# Mutational analysis of a nanobody designed against a lophotrochozoan globin

The target was a globin domain-containing protein from Lophotrochozoa.

Target sequence: MHERAIGYGGMADDHLPDPAPPAPTDPRLPLNARQVFKLKKSWKGIKRNMASTGVEMFVRMFRGSDDTRALFDKFRTITSEDDLRMNETLENHGSKVLEVIDDIIANFENYDDVIHTLTVTGKMHKNFRGFTPSMFWRIEDPFIRAVMLTLGDRYSDNMDVIYRILIKFILGNLEKALVAELSANST

Starting nanobody, numbered sequentially along the chain: QVQLQESGGGLVQAGGSLRLSCAASGSDYIPLFMGWYRQAPGKQRELLASIGRSGRTKYADSVKDRFTISRDNAKNTVYLQINSLKPEDTAVYYCNSEGFSFGVEGEQYWGQGTQVTVSS

Predicted complex (target, then binder):
Amino acid sequence: MHERAIGYGGMADDHLPDPAPPAPTDPRLPLNARQVFKLKKSWKGIKRNMASTGVEMFVRMFRGSDDTRALFDKFRTITSEDDLRMNETLENHGSKVLEVIDDIIANFENYDDVIHTLTVTGKMHKNFRGFTPSMFWRIEDPFIRAVMLTLGDRYSDNMDVIYRILIKFILGNLEKALVAELSANST
Amino acid sequence: QVQLQESGGGLVQAGGSLRLSCAASGSDYIPLFMGWYRQAPGKQRELLASIGRSGRTKYADSVKDRFTISRDNAKNTVYLQINSLKPEDTAVYYCNSEGFSFGVEGEQYWGQGTQVTVSS
């Protein structure tokens, strides 16, 4: 190293110093700045494939679970996976679910905005007949599987950790918001 | 108490252009999808275009070469640029907004409509 008579750290090859650590994020967030950066980069693959990823997610959530599918008026009578995959209403609905997640990811650094979005979204489920707050969690594994399939080889063990933290944070806050809403209105 | 306020309609010559705007307001409301419909006299209301918060768009085939939907999420406002207008585009144009509920078809909100009249 001393033989490189250039005194400033501007060495000529790929000698640029490692980038500085990302700025601190809000400590209430479940992901650090590096994880958020990797999440946003990885999520671009989902954004390009929202319709197909959303369909996969809902098909998996309904698989072998007639009572889950029965909660959805528009899908209650569709029992064939092939028919579900070709259903335009399911495709649109799956895309809408992923658009909420996309909004959360896009604004993830702003904890207050994220919590506001999740609170509003969770509260809107108060009129979902037969739905209980714990049922939010039925989409957890379907989401992970759908993301894994869409990203393929780009879905590393590190991305699995990040996506599982993300979805648990989202579903937990949706559940909390709906519990609070139902408790406030129970009289 | 979601309110949609449309603007930008009016009378325009054939071949002309208009830009429609629709702002959504209301406490505890996040417009997930916003869109434009139109209804000509004696016809059913038809979807023209929709746009999600990510900017993902969908167009009716009849208008996709002439109409452009866009949105400003900070203002909760959706726009429809309508170009190369024809007399058959004469209709009341309605803004639509849909919030998200995970398992319920989202509650839909509608503006009062804005008249677009295309003269020859």

All structures and changes in binding described here were predicted, and none was measured.

## 1. V104P

The CDR3 mutation V104P was predicted to improve binding, and this design became the template. Valine had rested against the target's loop residue F128; proline kept that contact and also reached F72. The binder's G103 gained a backbone hydrogen bond to the target's H93. The proline ring may have suited these aromatic neighbours while stiffening CDR3.

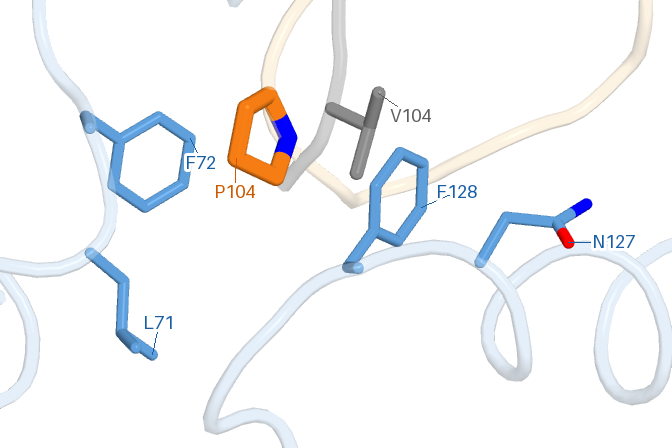
V104P near the target's F72 and F128, with the old side chain in gray, the new one in orange and target residues in blue. The close-ups each come from a single predicted structure, whose polar contacts are dashed; some don't hold up in repeat predictions, and the text doesn't count them.

## 2. Y29Q

In CDR1, Y29Q was predicted to impair binding, so the template was retained. Tyrosine had only grazed the target's V120, whereas glutamine lay against H116. The nanobody shifted, and its I30 lost contact with the target's T117 and V120. Tyrosine may therefore have mattered mainly for positioning CDR1.

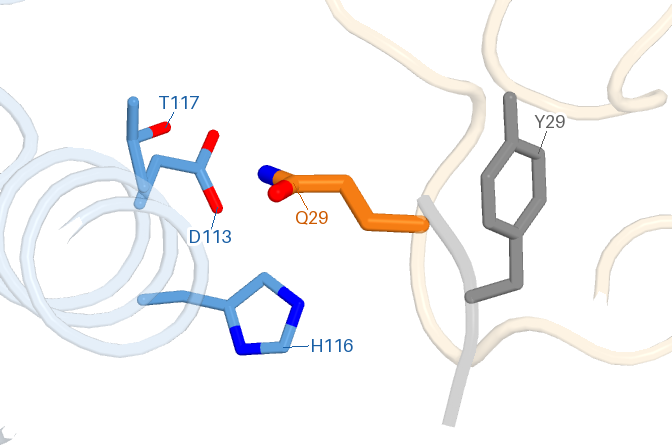
Y29Q near the target's D113, H116 and T117, with the old binder superimposed on the new pose.

## 3. K58M

Weaker binding was predicted for K58M in CDR2, and the mutation was dropped. Lysine had formed a salt bridge with the target's E88. Methionine, similarly long but uncharged, found no stable partner, suggesting that the charge had been useful.

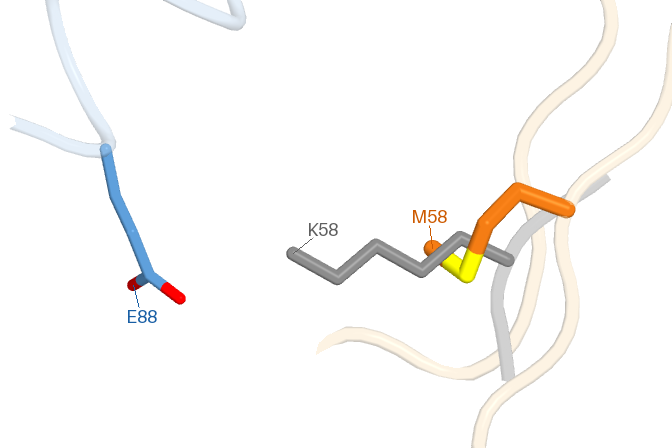
K58M beside the target's E88.

## 4. E98W

The CDR3 mutation E98W was predicted to impair binding severely and was discarded. Glutamate had paired with K96 on a target helix. Tryptophan still touched that lysine but could not form a salt bridge, and the pose shifted. Lost charge and added bulk probably both contributed.

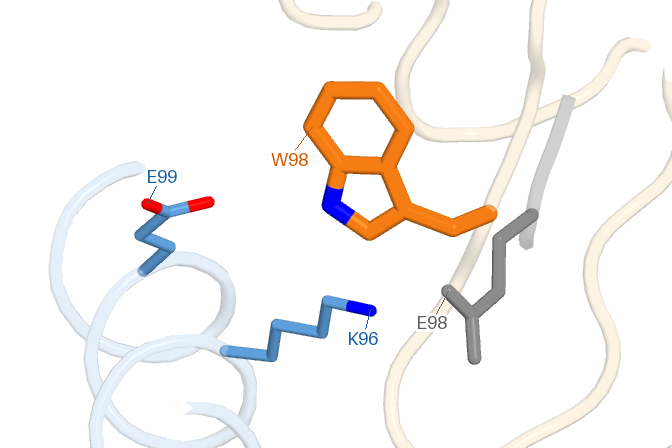
E98W beside the target's K96 and E99.

## 5. R56Y

With R56Y in CDR2, predicted binding declined, leaving the template unchanged. Arginine had formed a salt bridge with the target's E99 and a hydrogen bond to the backbone of K47. Tyrosine merely leaned against E99, apparently a poor substitute for a positive charge beside an acidic residue.

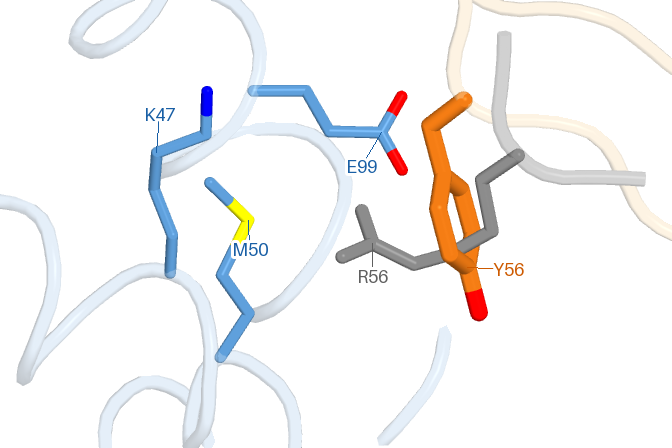
R56Y near the target's K47, M50 and E99.

## 6. E98D and G103L

Together, the CDR3 mutations E98D and G103L were predicted to impair binding, and the pair was set aside. The shorter aspartate preserved the salt bridge to the target's K96. Leucine kept glycine's backbone hydrogen bonds to the target's H93 and H125 and added contacts with M61, F131, F136 and I139. These local contacts did not explain the decline, which could not be assigned to either mutation.

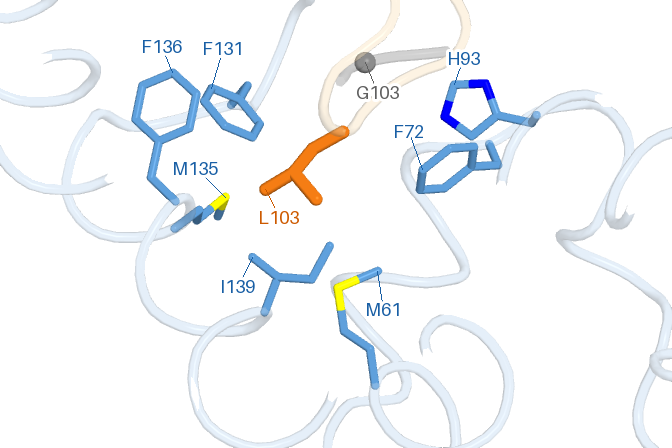
G103L among the target's M61, F72, H93, F131, M135, F136 and I139.

## 7. Y29K and R53S

Combining Y29K in CDR1 with R53S in CDR2 was predicted to impair binding greatly, and both were rejected. No reliable binding arrangement emerged, so the new contacts could not be described. In the template, Y29 had brushed the target's V120 and R53 had formed a salt bridge with its D103. Losing that bridge was one plausible cause.

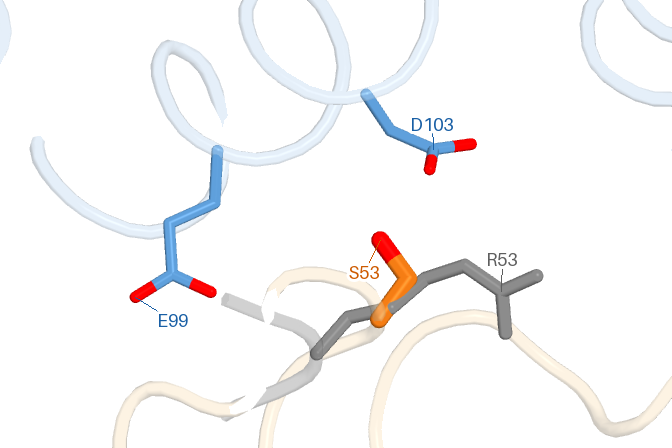
R53S near the target's E99 and D103.

## 8. F33D and S101A

The template also stayed in place after F33D in CDR1 and S101A in CDR3, which were predicted to impair binding. Phenylalanine had lain across the target's K96 and E99. Aspartate formed a salt bridge with K96 but brought its negative charge close to E99, possibly cancelling the benefit. Alanine touched the target's H125 where serine had touched F128. The two effects could not be separated.

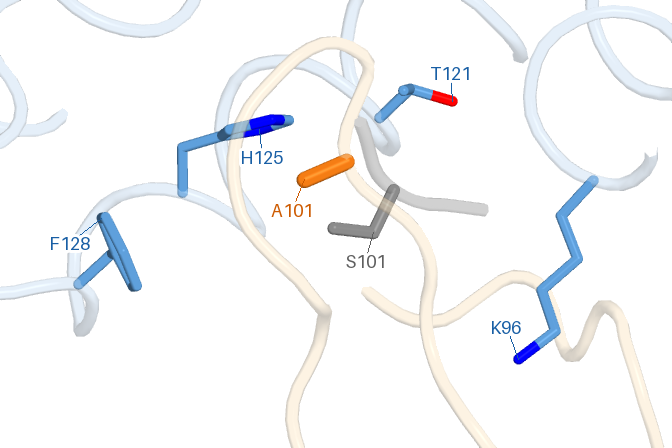
S101A near the target's K96, T121, H125 and F128.

## 9. S101P

S101P in CDR3 lowered predicted binding and was not kept. Serine had contacted the target's F128; proline instead met K96, V97 and V100, with a backbone hydrogen bond to H93. Meanwhile, the binder's S54 and R56 lost their polar links to the target's E99. Proline may have reshaped the loop at the expense of these contacts.

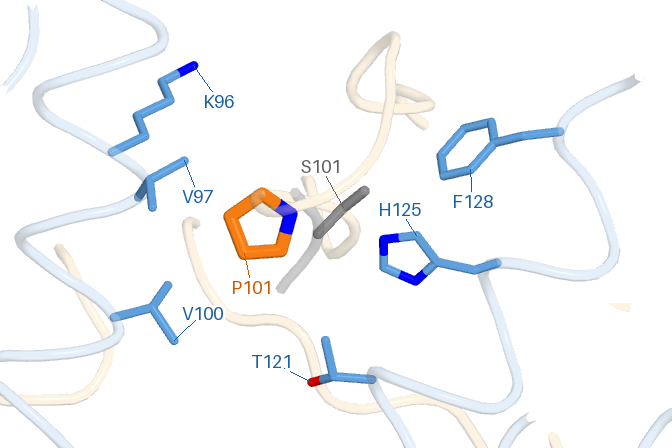
S101P near the target's K96, V97, V100, T121, H125 and F128.

## 10. L32A and F33Y

The CDR1 mutations L32A and F33Y left predicted binding essentially unchanged, and the template stood. Alanine gave up leucine's contacts with the target's K96 and E99, while tyrosine preserved those made by phenylalanine. The binder's F102 gained contacts with the target's F136 and L171. Either leucine had contributed little or other changes offset its loss.

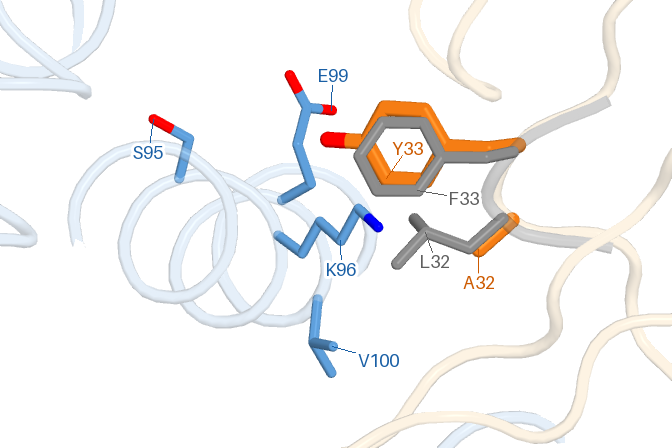
L32A and F33Y beside the target's S95, K96, E99 and V100.

## 11. L32F and E107Q

An improvement in binding was predicted for L32F in CDR1 with E107Q in CDR3, and both entered the template. Leucine had touched the target's K96 and E99, whereas phenylalanine settled between helices, against V100, D103 and T117. The binder's residue 107 only skimmed the target's M124 and N127, before and after. The larger ring offered the more visible explanation, although neither mutation was tested alone.

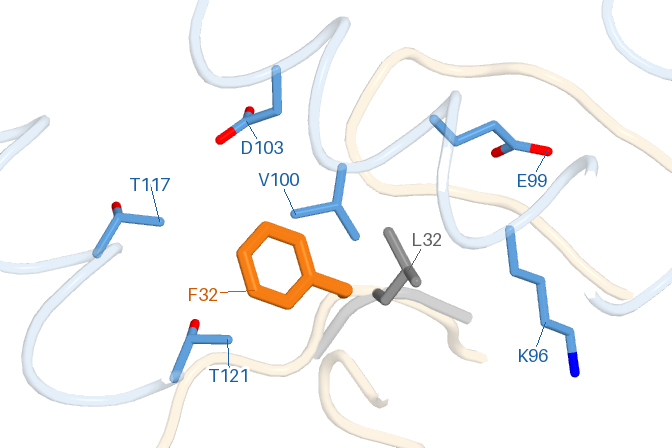
L32F among the target's K96, E99, V100, D103, T117 and T121.

## 12. G52L and G103L

G52L in CDR2 and G103L in CDR3 were jointly predicted to improve binding, giving a new template. L52 lay against the target's E99, which glycine had scarcely reached. L103 kept the backbone hydrogen bond to the target's H93, added one to H125, and nestled against F128 and F131. The pose shifted, and the binder's R53 gained a salt bridge with the target's D113.

Both leucines plausibly filled space left by glycine. G103L had also appeared in design 6, with a different partner and template and the opposite outcome, so its own contribution remained uncertain.

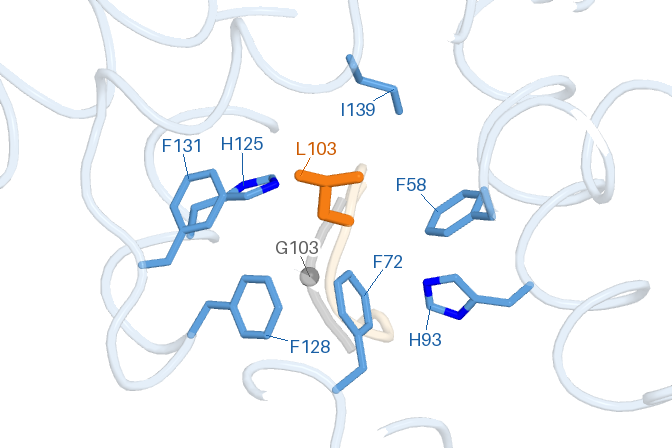
G103L among the target's F58, F72, H93, H125, F128, F131 and I139.

## 13. D28M

Predicted binding fell sharply with D28M in CDR1, which was discarded. Aspartate had formed a salt bridge with K123 on a target helix, while methionine made only glancing contact with V120. Little else changed, pointing to the lost charge pair as the likely cause.

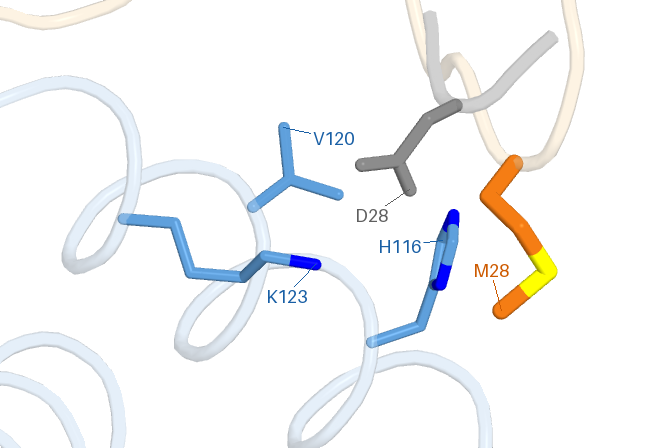
D28M near the target's H116, V120 and K123.

## 14. F32Y

F32Y in CDR1 was predicted to impair binding substantially and was not adopted. Phenylalanine had rested against the target's E99 and V100. Tyrosine kept V100 and hydrogen-bonded to D103, but the nanobody moved, and its R53 lost its links to the target's D113 and T117. Accommodating the hydroxyl apparently cost more than the new hydrogen bond returned.

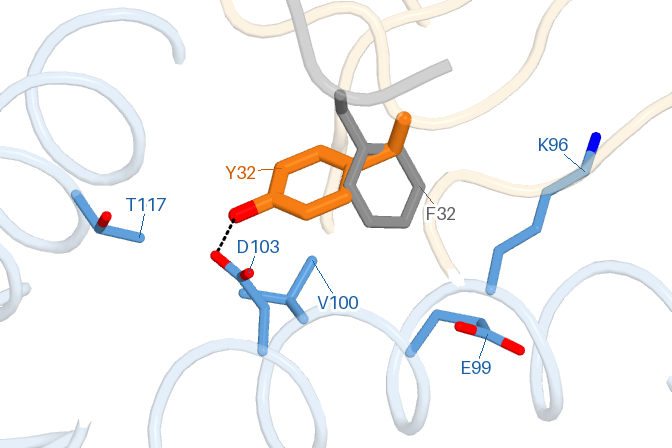
F32Y among the target's K96, E99, V100, D103 and T117.

## 15. I30L and F32Y

Pairing I30L with F32Y in CDR1 was predicted to impair binding heavily, and the template was kept. Isoleucine had fitted against the target's H116 and V120, whereas leucine hardly reached V120. Tyrosine again hydrogen-bonded to the target's D103 in a shifted pose. Because F32Y alone had caused a large predicted loss, the effect of I30L was unclear.

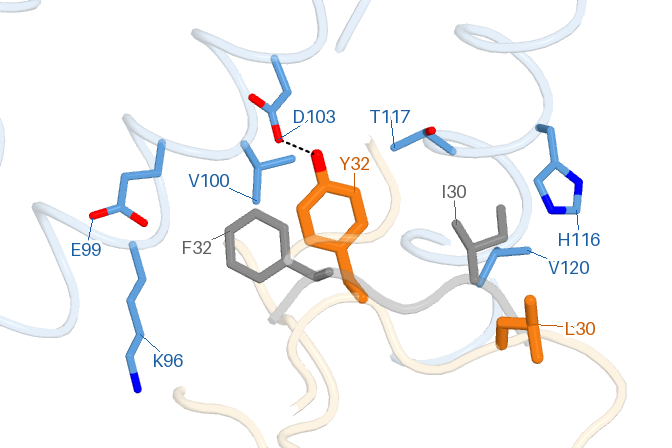
I30L and F32Y near the target's K96, E99, V100, D103, H116, T117 and V120.

## 16. R53Y

For R53Y in CDR2, a large loss of binding was predicted, and arginine was retained. It had formed salt bridges with the target's D103 and D113 and a hydrogen bond with T117. Tyrosine only rested against D103. This acidic patch appeared to favor a long, positively charged side chain, consistent with design 7.

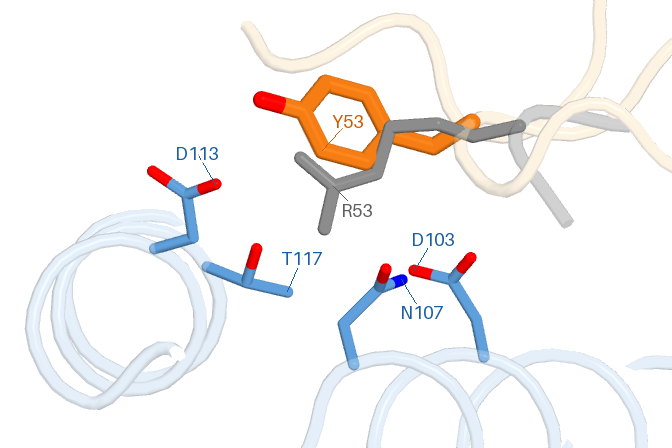
R53Y near the target's D103, N107, D113 and T117.

## 17. D28N and L103V

D28N in CDR1 with L103V in CDR3 was predicted to impair binding, so neither was carried forward. Asparagine, shaped like aspartate but neutral, lost the salt bridge to the target's K123 and only brushed V120. Valine kept contact with the target's F128 but lost F131 and the backbone hydrogen bonds to H93 and H125. The pose shifted, and either mutation could have been responsible.

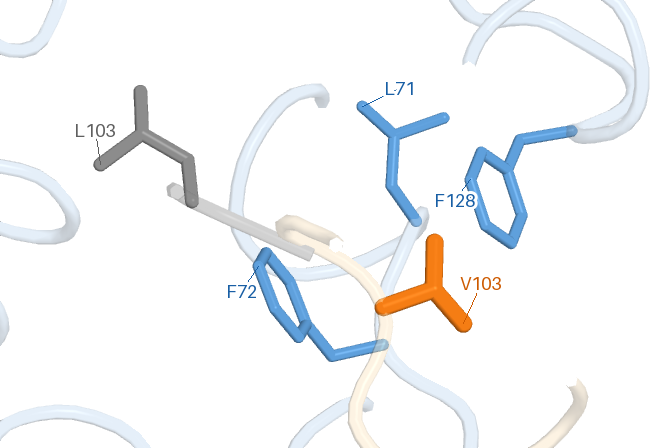
L103V near the target's L71, F72 and F128, with the old binder superimposed on the new pose.

## 18. R56Y

On the current template, R56Y in CDR2 was predicted to impair binding strongly and was rejected. Arginine had maintained its salt bridge with the target's E99 despite lying near the positive K47. Tyrosine made no lasting contact, and the nanobody shifted. As in design 5, the charge pair seemed important.

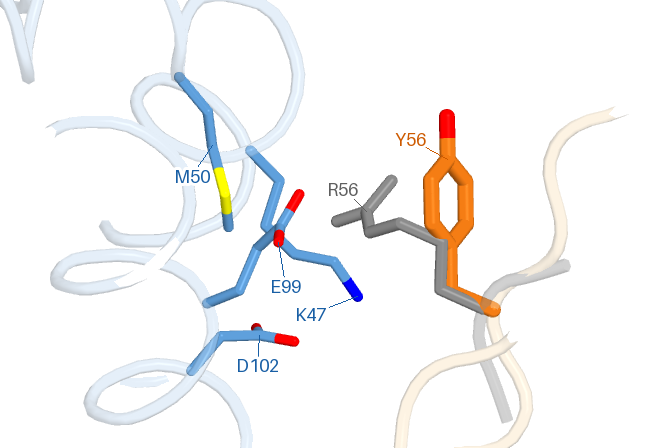
R56Y near the target's K47, M50, E99 and D102.

## The best design and what the target favored

Design 12 was the best overall, carrying L32F, G52L, G103L, V104P and E107Q. Its interface was modelled with confidence, and its predicted binding was far better than that of the starting nanobody.

Final sequence: QVQLQESGGGLVQAGGSLRLSCAASGSDYIPFFMGWYRQAPGKQRELLASILRSGRTKYADSVKDRFTISRDNAKNTVYLQINSLKPEDTAVYYCNSEGFSFLPEGQQYWGQGTQVTVSS

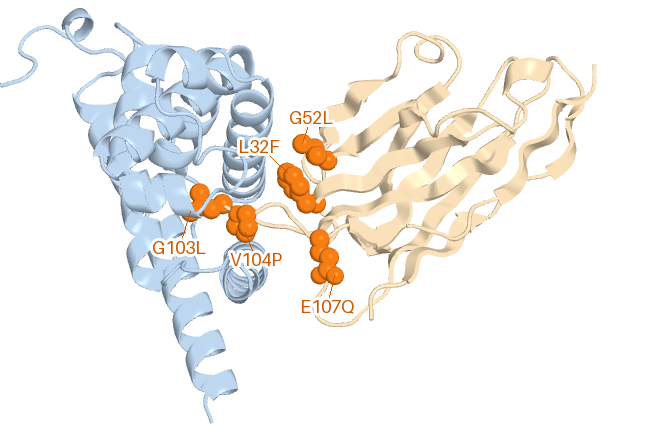
The final complex, with the target in pale blue, the binder in pale orange and side chains that differ from the start as orange spheres.

The predictions favored a hydrophobic CDR3 supported by complementary charges. The binder's F102, never mutated, sat among the target's V97, V100, I101, F136, I139, L171 and L174, with its neighbour F100 against V100, D103 and T117. Leucine at binder position 103 and proline at 104 suited the target's aromatic loop around F128, while the backbone of L103 hydrogen-bonded to H93 and H125. Along the target's helices, the favored design placed the nonpolar I30 against H116 and V120, F32 against E99 and V100, and L52 against E99.

Around these contacts, the predictions favored acidic binder residues at 28 and 98, facing the target's K123 and K96, and arginines at 53 and 56, facing its D103, D113 and E99. Lysine at binder position 58 was also preferred to methionine. The changes to avoid, according to the predictions, were removing any of these charges, adding a hydroxyl to F32, and placing glutamine at 29 or proline at 101. New contacts did not reliably improve predicted binding, particularly when an existing salt bridge was lost.